Designing a nanobody against Cas2

A binder for this site on the bacterial CRISPR-associated endoribonuclease Cas2 faces a mixed chemical problem. Acidic and basic side chains lie close to aliphatic and aromatic ones, spread over strands, loops and helices. Covering the nonpolar groups is favorable, but any polar group that loses its water in the process needs a new partner. All structures here are computed, and each change in binding reflects how a structure prediction model rates that variant's interface, with nothing measured.

The target sequence is: MRDLILNKYELMWMMVLFDLPVIEKKERKDATEFRKFLLDNGFSMVQYSIYTKLFSGKDACEKYYKMIHDNLPTKGKVDIITITDRQYGNIISYNAGEKRQKKQPEQFLLF

The starting nanobody is: EVQLQASGGGFVQPGGSLRLSCAASGSTYPLGLLGWFRQAPGKEREFVSAIKTIYKPRSYYADSVKGRFTISRDNSKNTVYLQMNSLRAEDTATYYCAPADLWDSDDDYDYWGQGTQVTVSS

Co-folded model of the target and the binder:
Amino acid sequence: MRDLILNKYELMWMMVLFDLPVIEKKERKDATEFRKFLLDNGFSMVQYSIYTKLFSGKDACEKYYKMIHDNLPTKGKVDIITITDRQYGNIISYNAGEKRQKKQPEQFLLF
Amino acid sequence: EVQLQASGGGFVQPGGSLRLSCAASGSTYPLGLLGWFRQAPGKEREFVSAIKTIYKPRSYYADSVKGRFTISRDNSKNTVYLQMNSLRAEDTATYYCAPADLWDSDDDYDYWGQGTQVTVSS
């Protein structure tokens, strides 16, 4: 009983990653509308094309999977990854532009 | 506040080459998707090229420049370059660089920095 209750309320991060076409004006407008849709629904931008939101449990995520599906752009690809709050907290980040991190610029510049 | 500075424009004869630079000044800016646009007098600003460096990295080119222009990023300098070869009179324009969150000005407000002029004269 105790373990089931704790697992039911485990905090989850939903990460939405997208690869959308941008050459045509309509394509850029569609990408912007999808980004606005995510922002309007409580997602925060990590970097362009990577958006995250914290959820109170796995069941809370299910409503958002359907909502995102119903609002997908007509072209491109959207991937959704759900991880625990513990996994999210274990993300290792490097920030290009700080003095001590210039040795591996491509990987560092992506963060 | 981060500013993107476009530079490297100039006067060149048809068939010539120029390399434009887009550099961030101030604090680090996440350059996950950055693009070049150009605008000639009396025309709408048009897409030229973009580079996406995170989640399925790739480069994008307008059909009018494909094969002649190459976009690249210097990871050590946080700078994006546009190598323009085989330049033509129709490439004459002011060139701007901007991150993707500024490409569509739905709010009727545009923080496009100063551009760099490219003039190709026959």

Residues are numbered sequentially along each chain, without an antibody numbering scheme. Each round makes one or more swaps in the incumbent, the best design so far, and is judged against it.

The first round puts leucine in place of Gly32 in the binder's CDR1, and computed binding goes down sharply. The glycine only grazes the target's Gln47, and with leucine the nanobody has no reliable modelled pose. A bulky side chain may not fit here, or the loop may need a backbone shape that leucine disfavors.

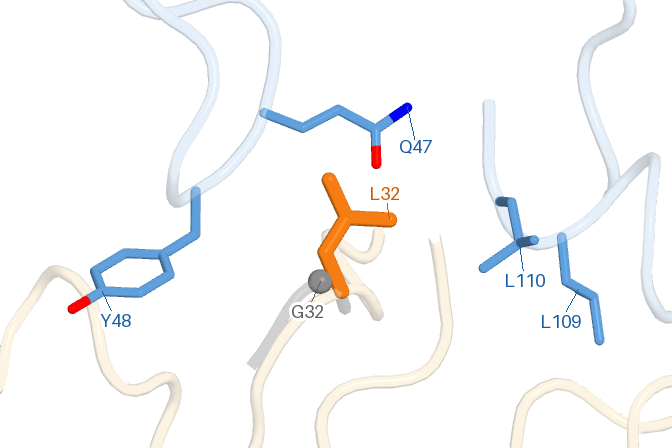
Leucine (orange) in place of Gly32 (gray), overlaid on the incumbent's pose, with the target's Gln47, Tyr48, Leu109 and Leu110 in blue. These views use one predicted model apiece and draw its polar contacts as dashes; the text goes by what most predictions agree on, which may be fewer bonds.

With alanine in place of both Gly32 and CDR2's Ile54, predicted binding is weaker. Ala32 brushes the target's Gln47 and Tyr48. Ile54 rests against the target's Gln47 and Ile50, whereas the shorter alanine reaches only Gln47. That lost packing could contribute, but the effects of the two swaps cannot be separated.

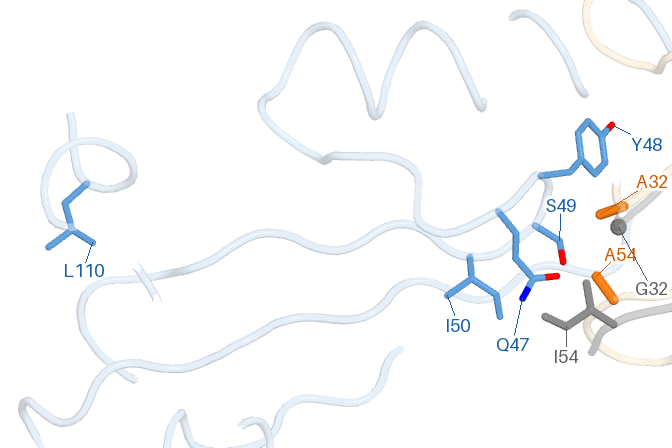
Alanine in place of Gly32 and Ile54, with the target's Gln47, Tyr48, Ser49 and Ile50.

Glutamine in place of Lys52, in CDR2, makes predicted binding much weaker. The lysine forms a salt bridge with the target's Asp19 and a hydrogen bond to the backbone of its Phe18. Glutamine can donate hydrogen bonds but has no charge, and the variant finds no convincing placement. This suggests that the positive charge matters.

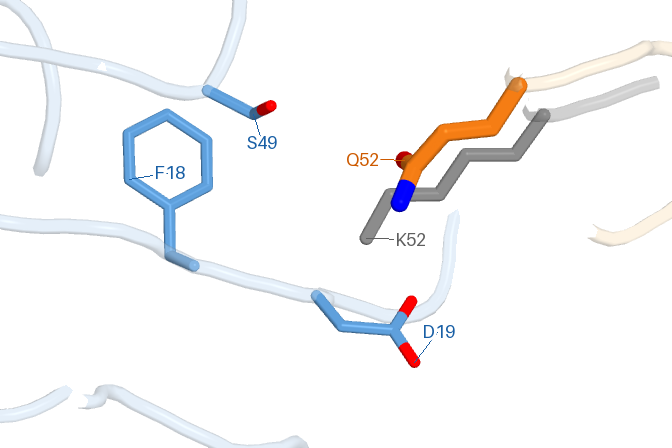
Glutamine in place of Lys52, with the target's Phe18, Asp19 and Ser49.

Computed binding also falls steeply with phenylalanine in place of CDR2's Tyr55. The tyrosine lies against the target's Leu17, Phe18 and Asp79, and hydrogen-bonds to that aspartate. Phenylalanine keeps the ring and lacks only the hydroxyl, yet the pose becomes uncertain. The polar tip appears to help seat the ring beside an acidic group.

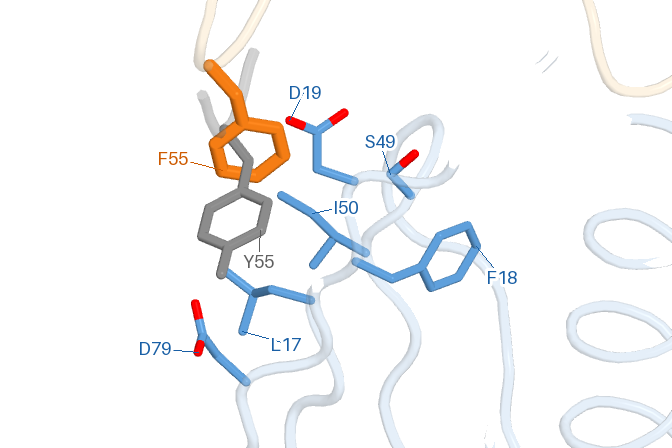
Phenylalanine in place of Tyr55, with the target's Leu17, Phe18 and Asp79.

The next round combines asparagine in place of Tyr55 with histidine in place of Arg58, both in CDR2, and predicted binding is far weaker. No dependable pose remains. Asparagine lacks the ring that covers the target's Leu17 and Phe18, while histidine, short and mostly neutral, is ill suited to arginine's salt bridge with the target's Asp19. Either loss could be responsible.

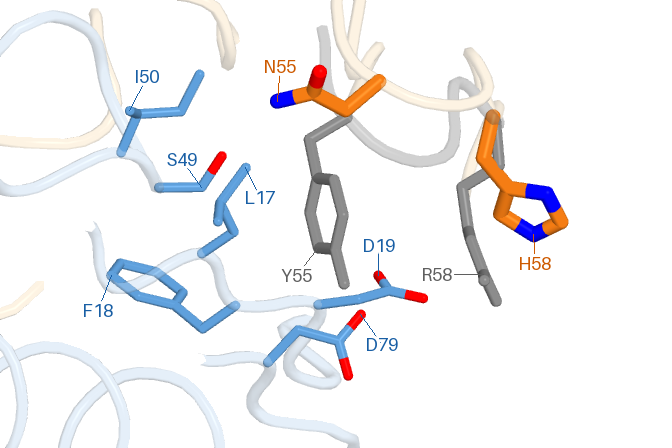
Asparagine in place of Tyr55 and histidine in place of Arg58, overlaid on the incumbent's pose, with the target's Leu17, Phe18, Asp19 and Asp79.

A lone swap, glutamine in place of Arg58, sends computed binding well down. The nanobody is no longer placed with confidence. Since Lys52 is still present, the inference is that the target's Asp19 is best served by both basic residues together.

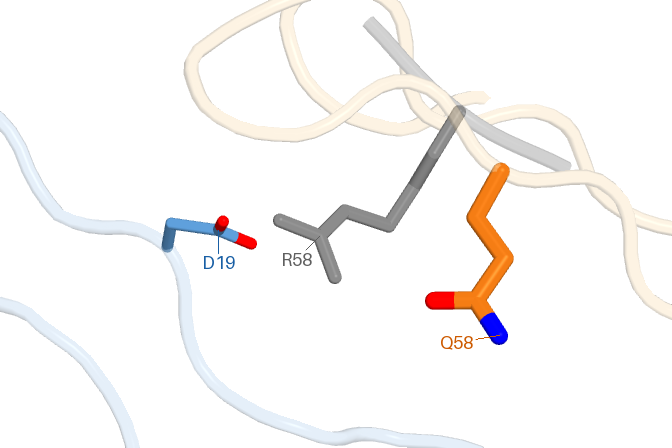
Glutamine in place of Arg58, with the target's Asp19.

Glycine in place of Arg58 gives weaker predicted binding, though by less than glutamine does. The nanobody still docks, but position 58 has no lasting contact with the target. Both results fit a useful salt bridge, although the contacts do not explain why glycine costs less.

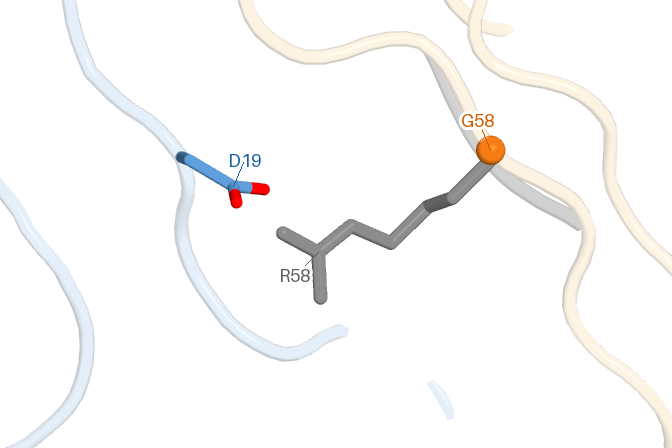
Glycine in place of Arg58, with the target's Asp19.

With valine in place of Leu33, in CDR1, computed binding drops a long way. The leucine leans on the target's Tyr48, and the variant has no trustworthy pose. Valine is also nonpolar, but it is shorter and branches next to the backbone, so reach and shape probably count here.

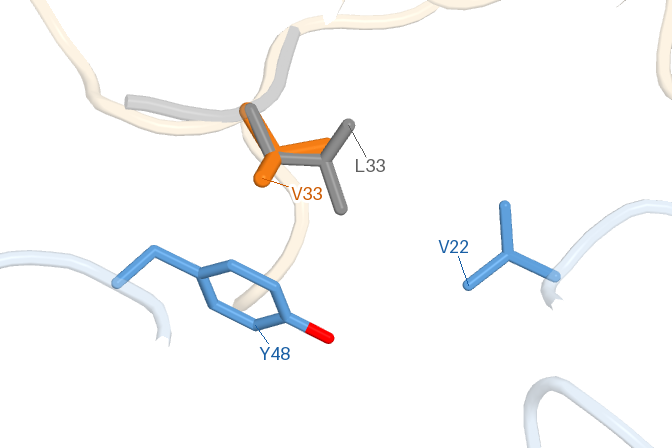
Valine in place of Leu33, overlaid on the incumbent's pose, with the target's Val22 and Tyr48.

Aspartate in place of Leu33, together with leucine in place of Tyr55, leaves predicted binding much weaker. Again the placement is unresolved. One swap would set a charge against the ring of the target's Tyr48, and the other removes the ring and hydroxyl that meet its Leu17, Phe18 and Asp79. Their shares of the damage are unknown.

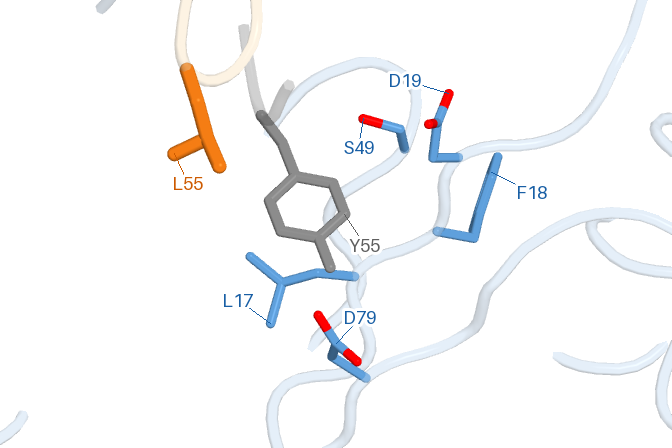
Leucine in place of Tyr55, overlaid on the incumbent's pose, with the target's Leu17, Phe18 and Asp79.

Phenylalanine in place of Trp103, in CDR3, leaves computed binding about level. The pose shifts, but the smaller ring touches the target's Val22 and Arg28 just as tryptophan does, and the residue's backbone adds a hydrogen bond to Arg28. Either aromatic side chain seems adequate. Without a gain, the incumbent keeps its tryptophan.

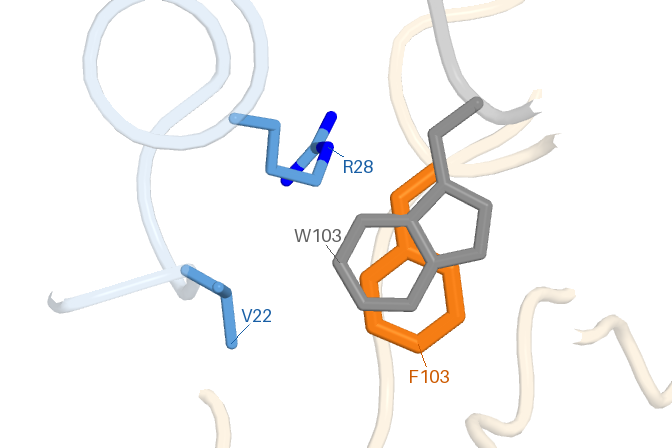
Phenylalanine in place of Trp103, with the target's Val22 and Arg28.

When aspartate in place of CDR1's Pro30 accompanies histidine in place of Tyr55, predicted binding is far weaker. The proline only skims the target's Gln47, though it may stiffen its loop. Histidine offers a polar ring but lacks tyrosine's reach toward the target's Asp79. With no settled pose and both swaps present, neither can be singled out.

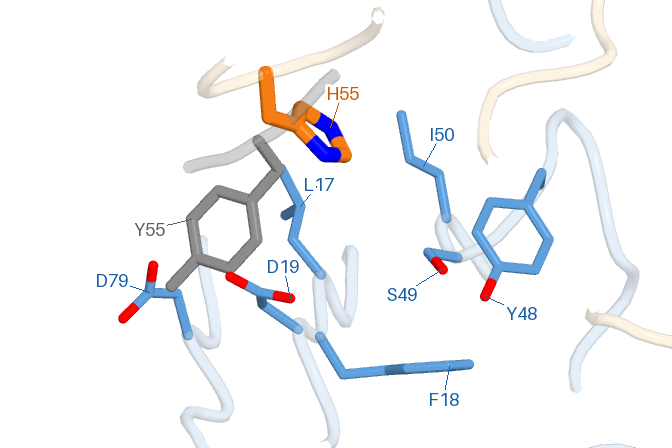
Histidine in place of Tyr55, with the target's Leu17, Phe18 and Asp79.

Arginine in place of Thr28, in CDR1, leaves predicted binding essentially unchanged. The threonine makes glancing contact with the target's Asn95 and Ala96, and the arginine finds no consistent partner. The position appears peripheral, and the starting design remains the incumbent.

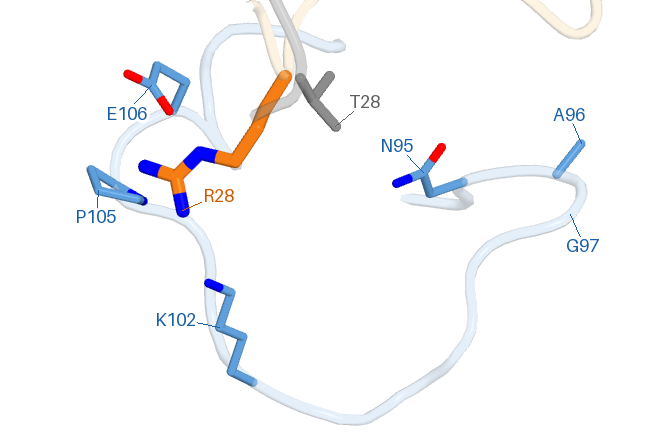
Arginine in place of Thr28, with the target's Asn95 and Ala96.

With aspartate in place of Ile54, computed binding goes up. The aspartate stays against the target's Gln47 and gives up isoleucine's contact with Ile50, but it hydrogen-bonds to Ser49, including that residue's backbone. A short carboxylate accepts such bonds well, which neither isoleucine nor alanine can do with its side chain.

The pose also moves. The binder's Tyr55 takes over the packing on the target's Ile50 and gains a backbone hydrogen bond to Gln47, while the binder's Asp101 forms a salt bridge with the target's Arg35. In exchange, Lys52 loses its bond to the backbone of the target's Phe18, and Tyr55 loses both its packing on Phe18 and its hydrogen bond to Asp79. That particular bond is thus dispensable in this pose, and may not be the whole reason tyrosine outperforms phenylalanine. The Asp54 design becomes the incumbent.

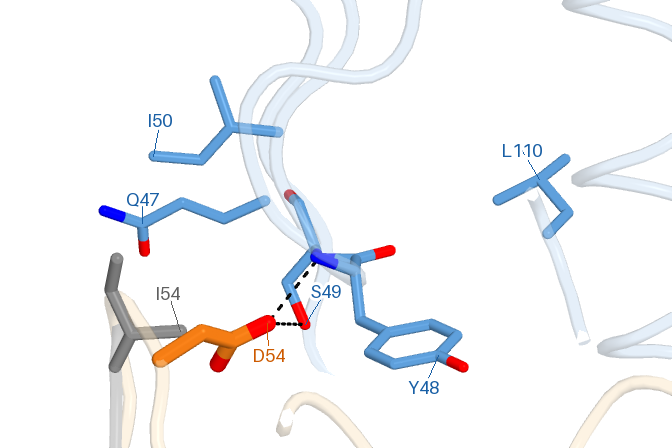
Aspartate in place of Ile54, with the target's Gln47, Tyr48, Ser49 and Ile50.

On this background, glutamine in place of CDR3's Pro99 brings computed binding down heavily. The proline has no persistent contact with the target, yet the variant lacks a credible pose. Direct contacts cannot explain this. Proline restricts the backbone and may hold CDR3 in a suitable shape.

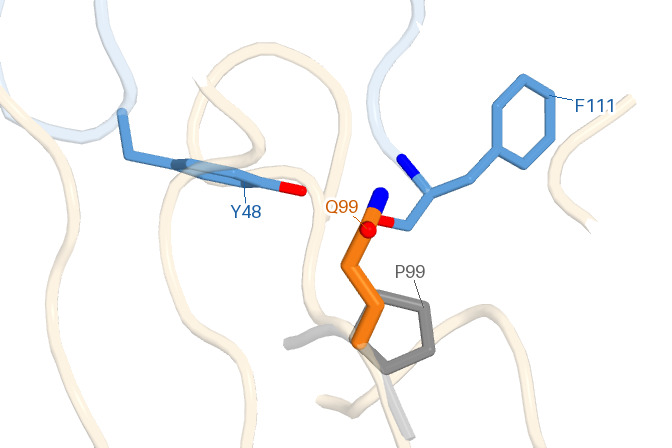
Glutamine in place of Pro99, overlaid on the incumbent's pose, with the target's Tyr48 and Phe111.

Predicted binding is likewise much weaker with valine in place of Pro99. The pose is again in doubt, even though valine is nonpolar and close to proline in size. Taken with the glutamine result, this points to the backbone constraint as proline's likely contribution.

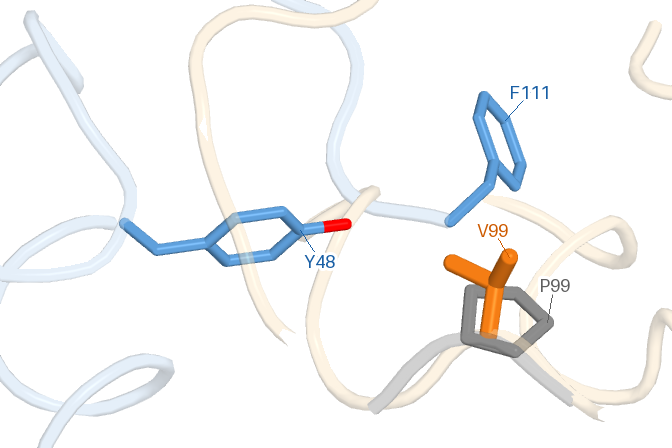
Valine in place of Pro99, overlaid on the incumbent's pose, with the target's Tyr48 and Phe111.

Valine in place of Lys52 makes computed binding go down. In the incumbent, the lysine pairs with the target's Asp19 and hydrogen-bonds to its Ser49, whereas valine settles against the target's Tyr48. As the pose adjusts, the binder's Arg58 packs against Asp19 and picks up a bond to Ser49, while the binder's Lys56 stops packing against Asp19. The rearrangement seems not to repay the lost charge, in keeping with the earlier glutamine swap.

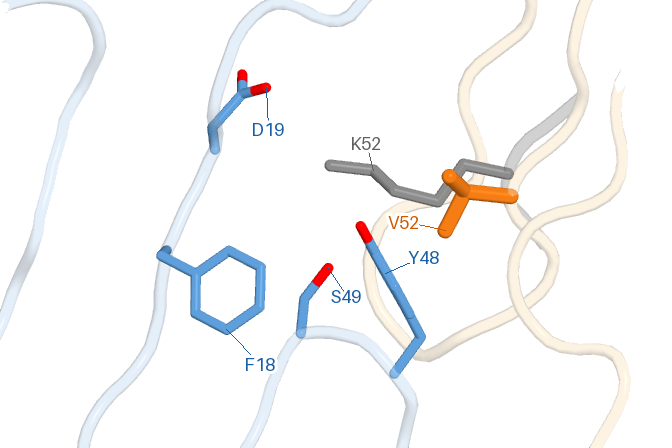
Valine in place of Lys52, with the target's Phe18, Asp19, Tyr48 and Ser49.

Alanine in place of Gly32, paired with proline in place of CDR3's Ala100, gives stronger predicted binding. In the incumbent, Ala100 only brushes the target's Thr32 and Arg35, but proline sits against the target's Tyr48, where its nonpolar ring suits the aromatic surface and may also steady the loop. Position 32 stays a light contact, now touching the target's Gln47 as well as Tyr48.

In the shifted pose, the binder's Tyr29 meets the target's Phe108. Tyr55 regains its packing on the target's Phe18 and its hydrogen bond to Asp79, while giving up the backbone bond to Gln47. Neither swap is tested alone, so the credit belongs to the pair, and both are kept.

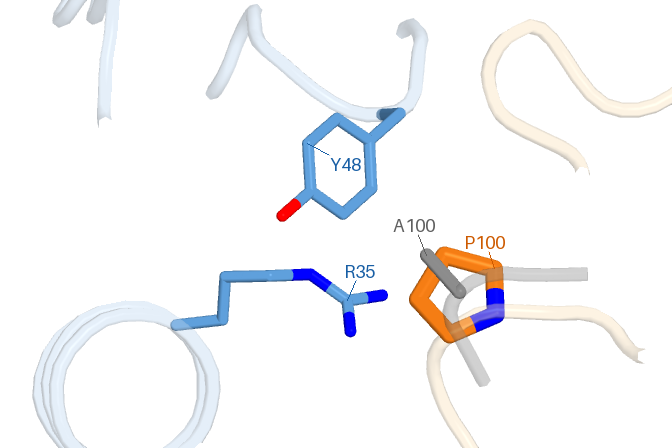
Proline in place of Ala100, with the target's Arg35 and Tyr48.

This design, carrying Ala32, Asp54 and Pro100, is the best overall. Its modelled interface is confident, and its predicted binding is far stronger than that of the starting nanobody.

Its sequence is: EVQLQASGGGFVQPGGSLRLSCAASGSTYPLALLGWFRQAPGKEREFVSAIKTDYKPRSYYADSVKGRFTISRDNSKNTVYLQMNSLRAEDTATYYCAPPDLWDSDDDYDYWGQGTQVTVSS

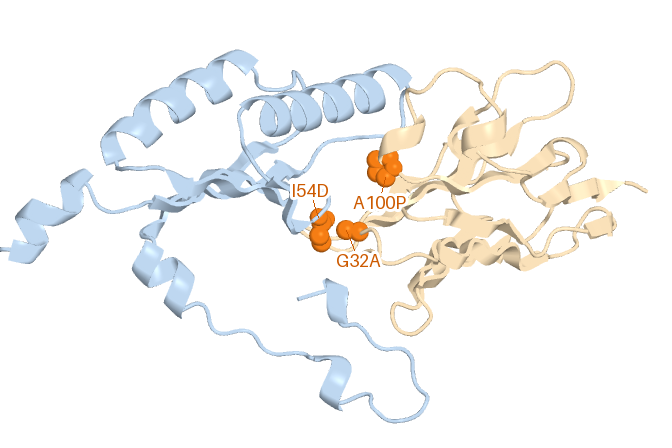
The whole final complex, with the target in pale blue, the binder in pale orange and the side chains that differ from the start as orange spheres.

The predictions favor a binder whose CDR2 answers the target's polar groups closely. That means positive side chains at 52 and 58 for the target's Asp19, aspartate at 54 for its Ser49 and the neighboring backbone, and tyrosine at 55 to cover its Leu17, Phe18 and Ile50 while reaching Asp79. For the target's Tyr48 they favor leucine at 33, along with proline at 100 as tested beside alanine at 32. Proline at 99 appears to give structural support, and either tryptophan or phenylalanine serves at 103 against the target's Val22 and Arg28.

Other modelled contacts remain untested by swaps. The binder's Lys56 and Asp101 form salt bridges with the target's Asp79 and Arg35, and its Asp104 hydrogen-bonds to the target's Lys29 backbone and Thr32. The binder's aromatic Tyr29, Phe37, Phe47 and Tyr60 add packing against the target's Phe108, Arg28, Ile23 and Val22.

The predictions count against neutral residues at 52 or 58, bulk at 32 and the loss of Pro99. They also warn against assuming that a similar side chain will do, since both valine at 33 and phenylalanine at 55 are computed to weaken binding greatly.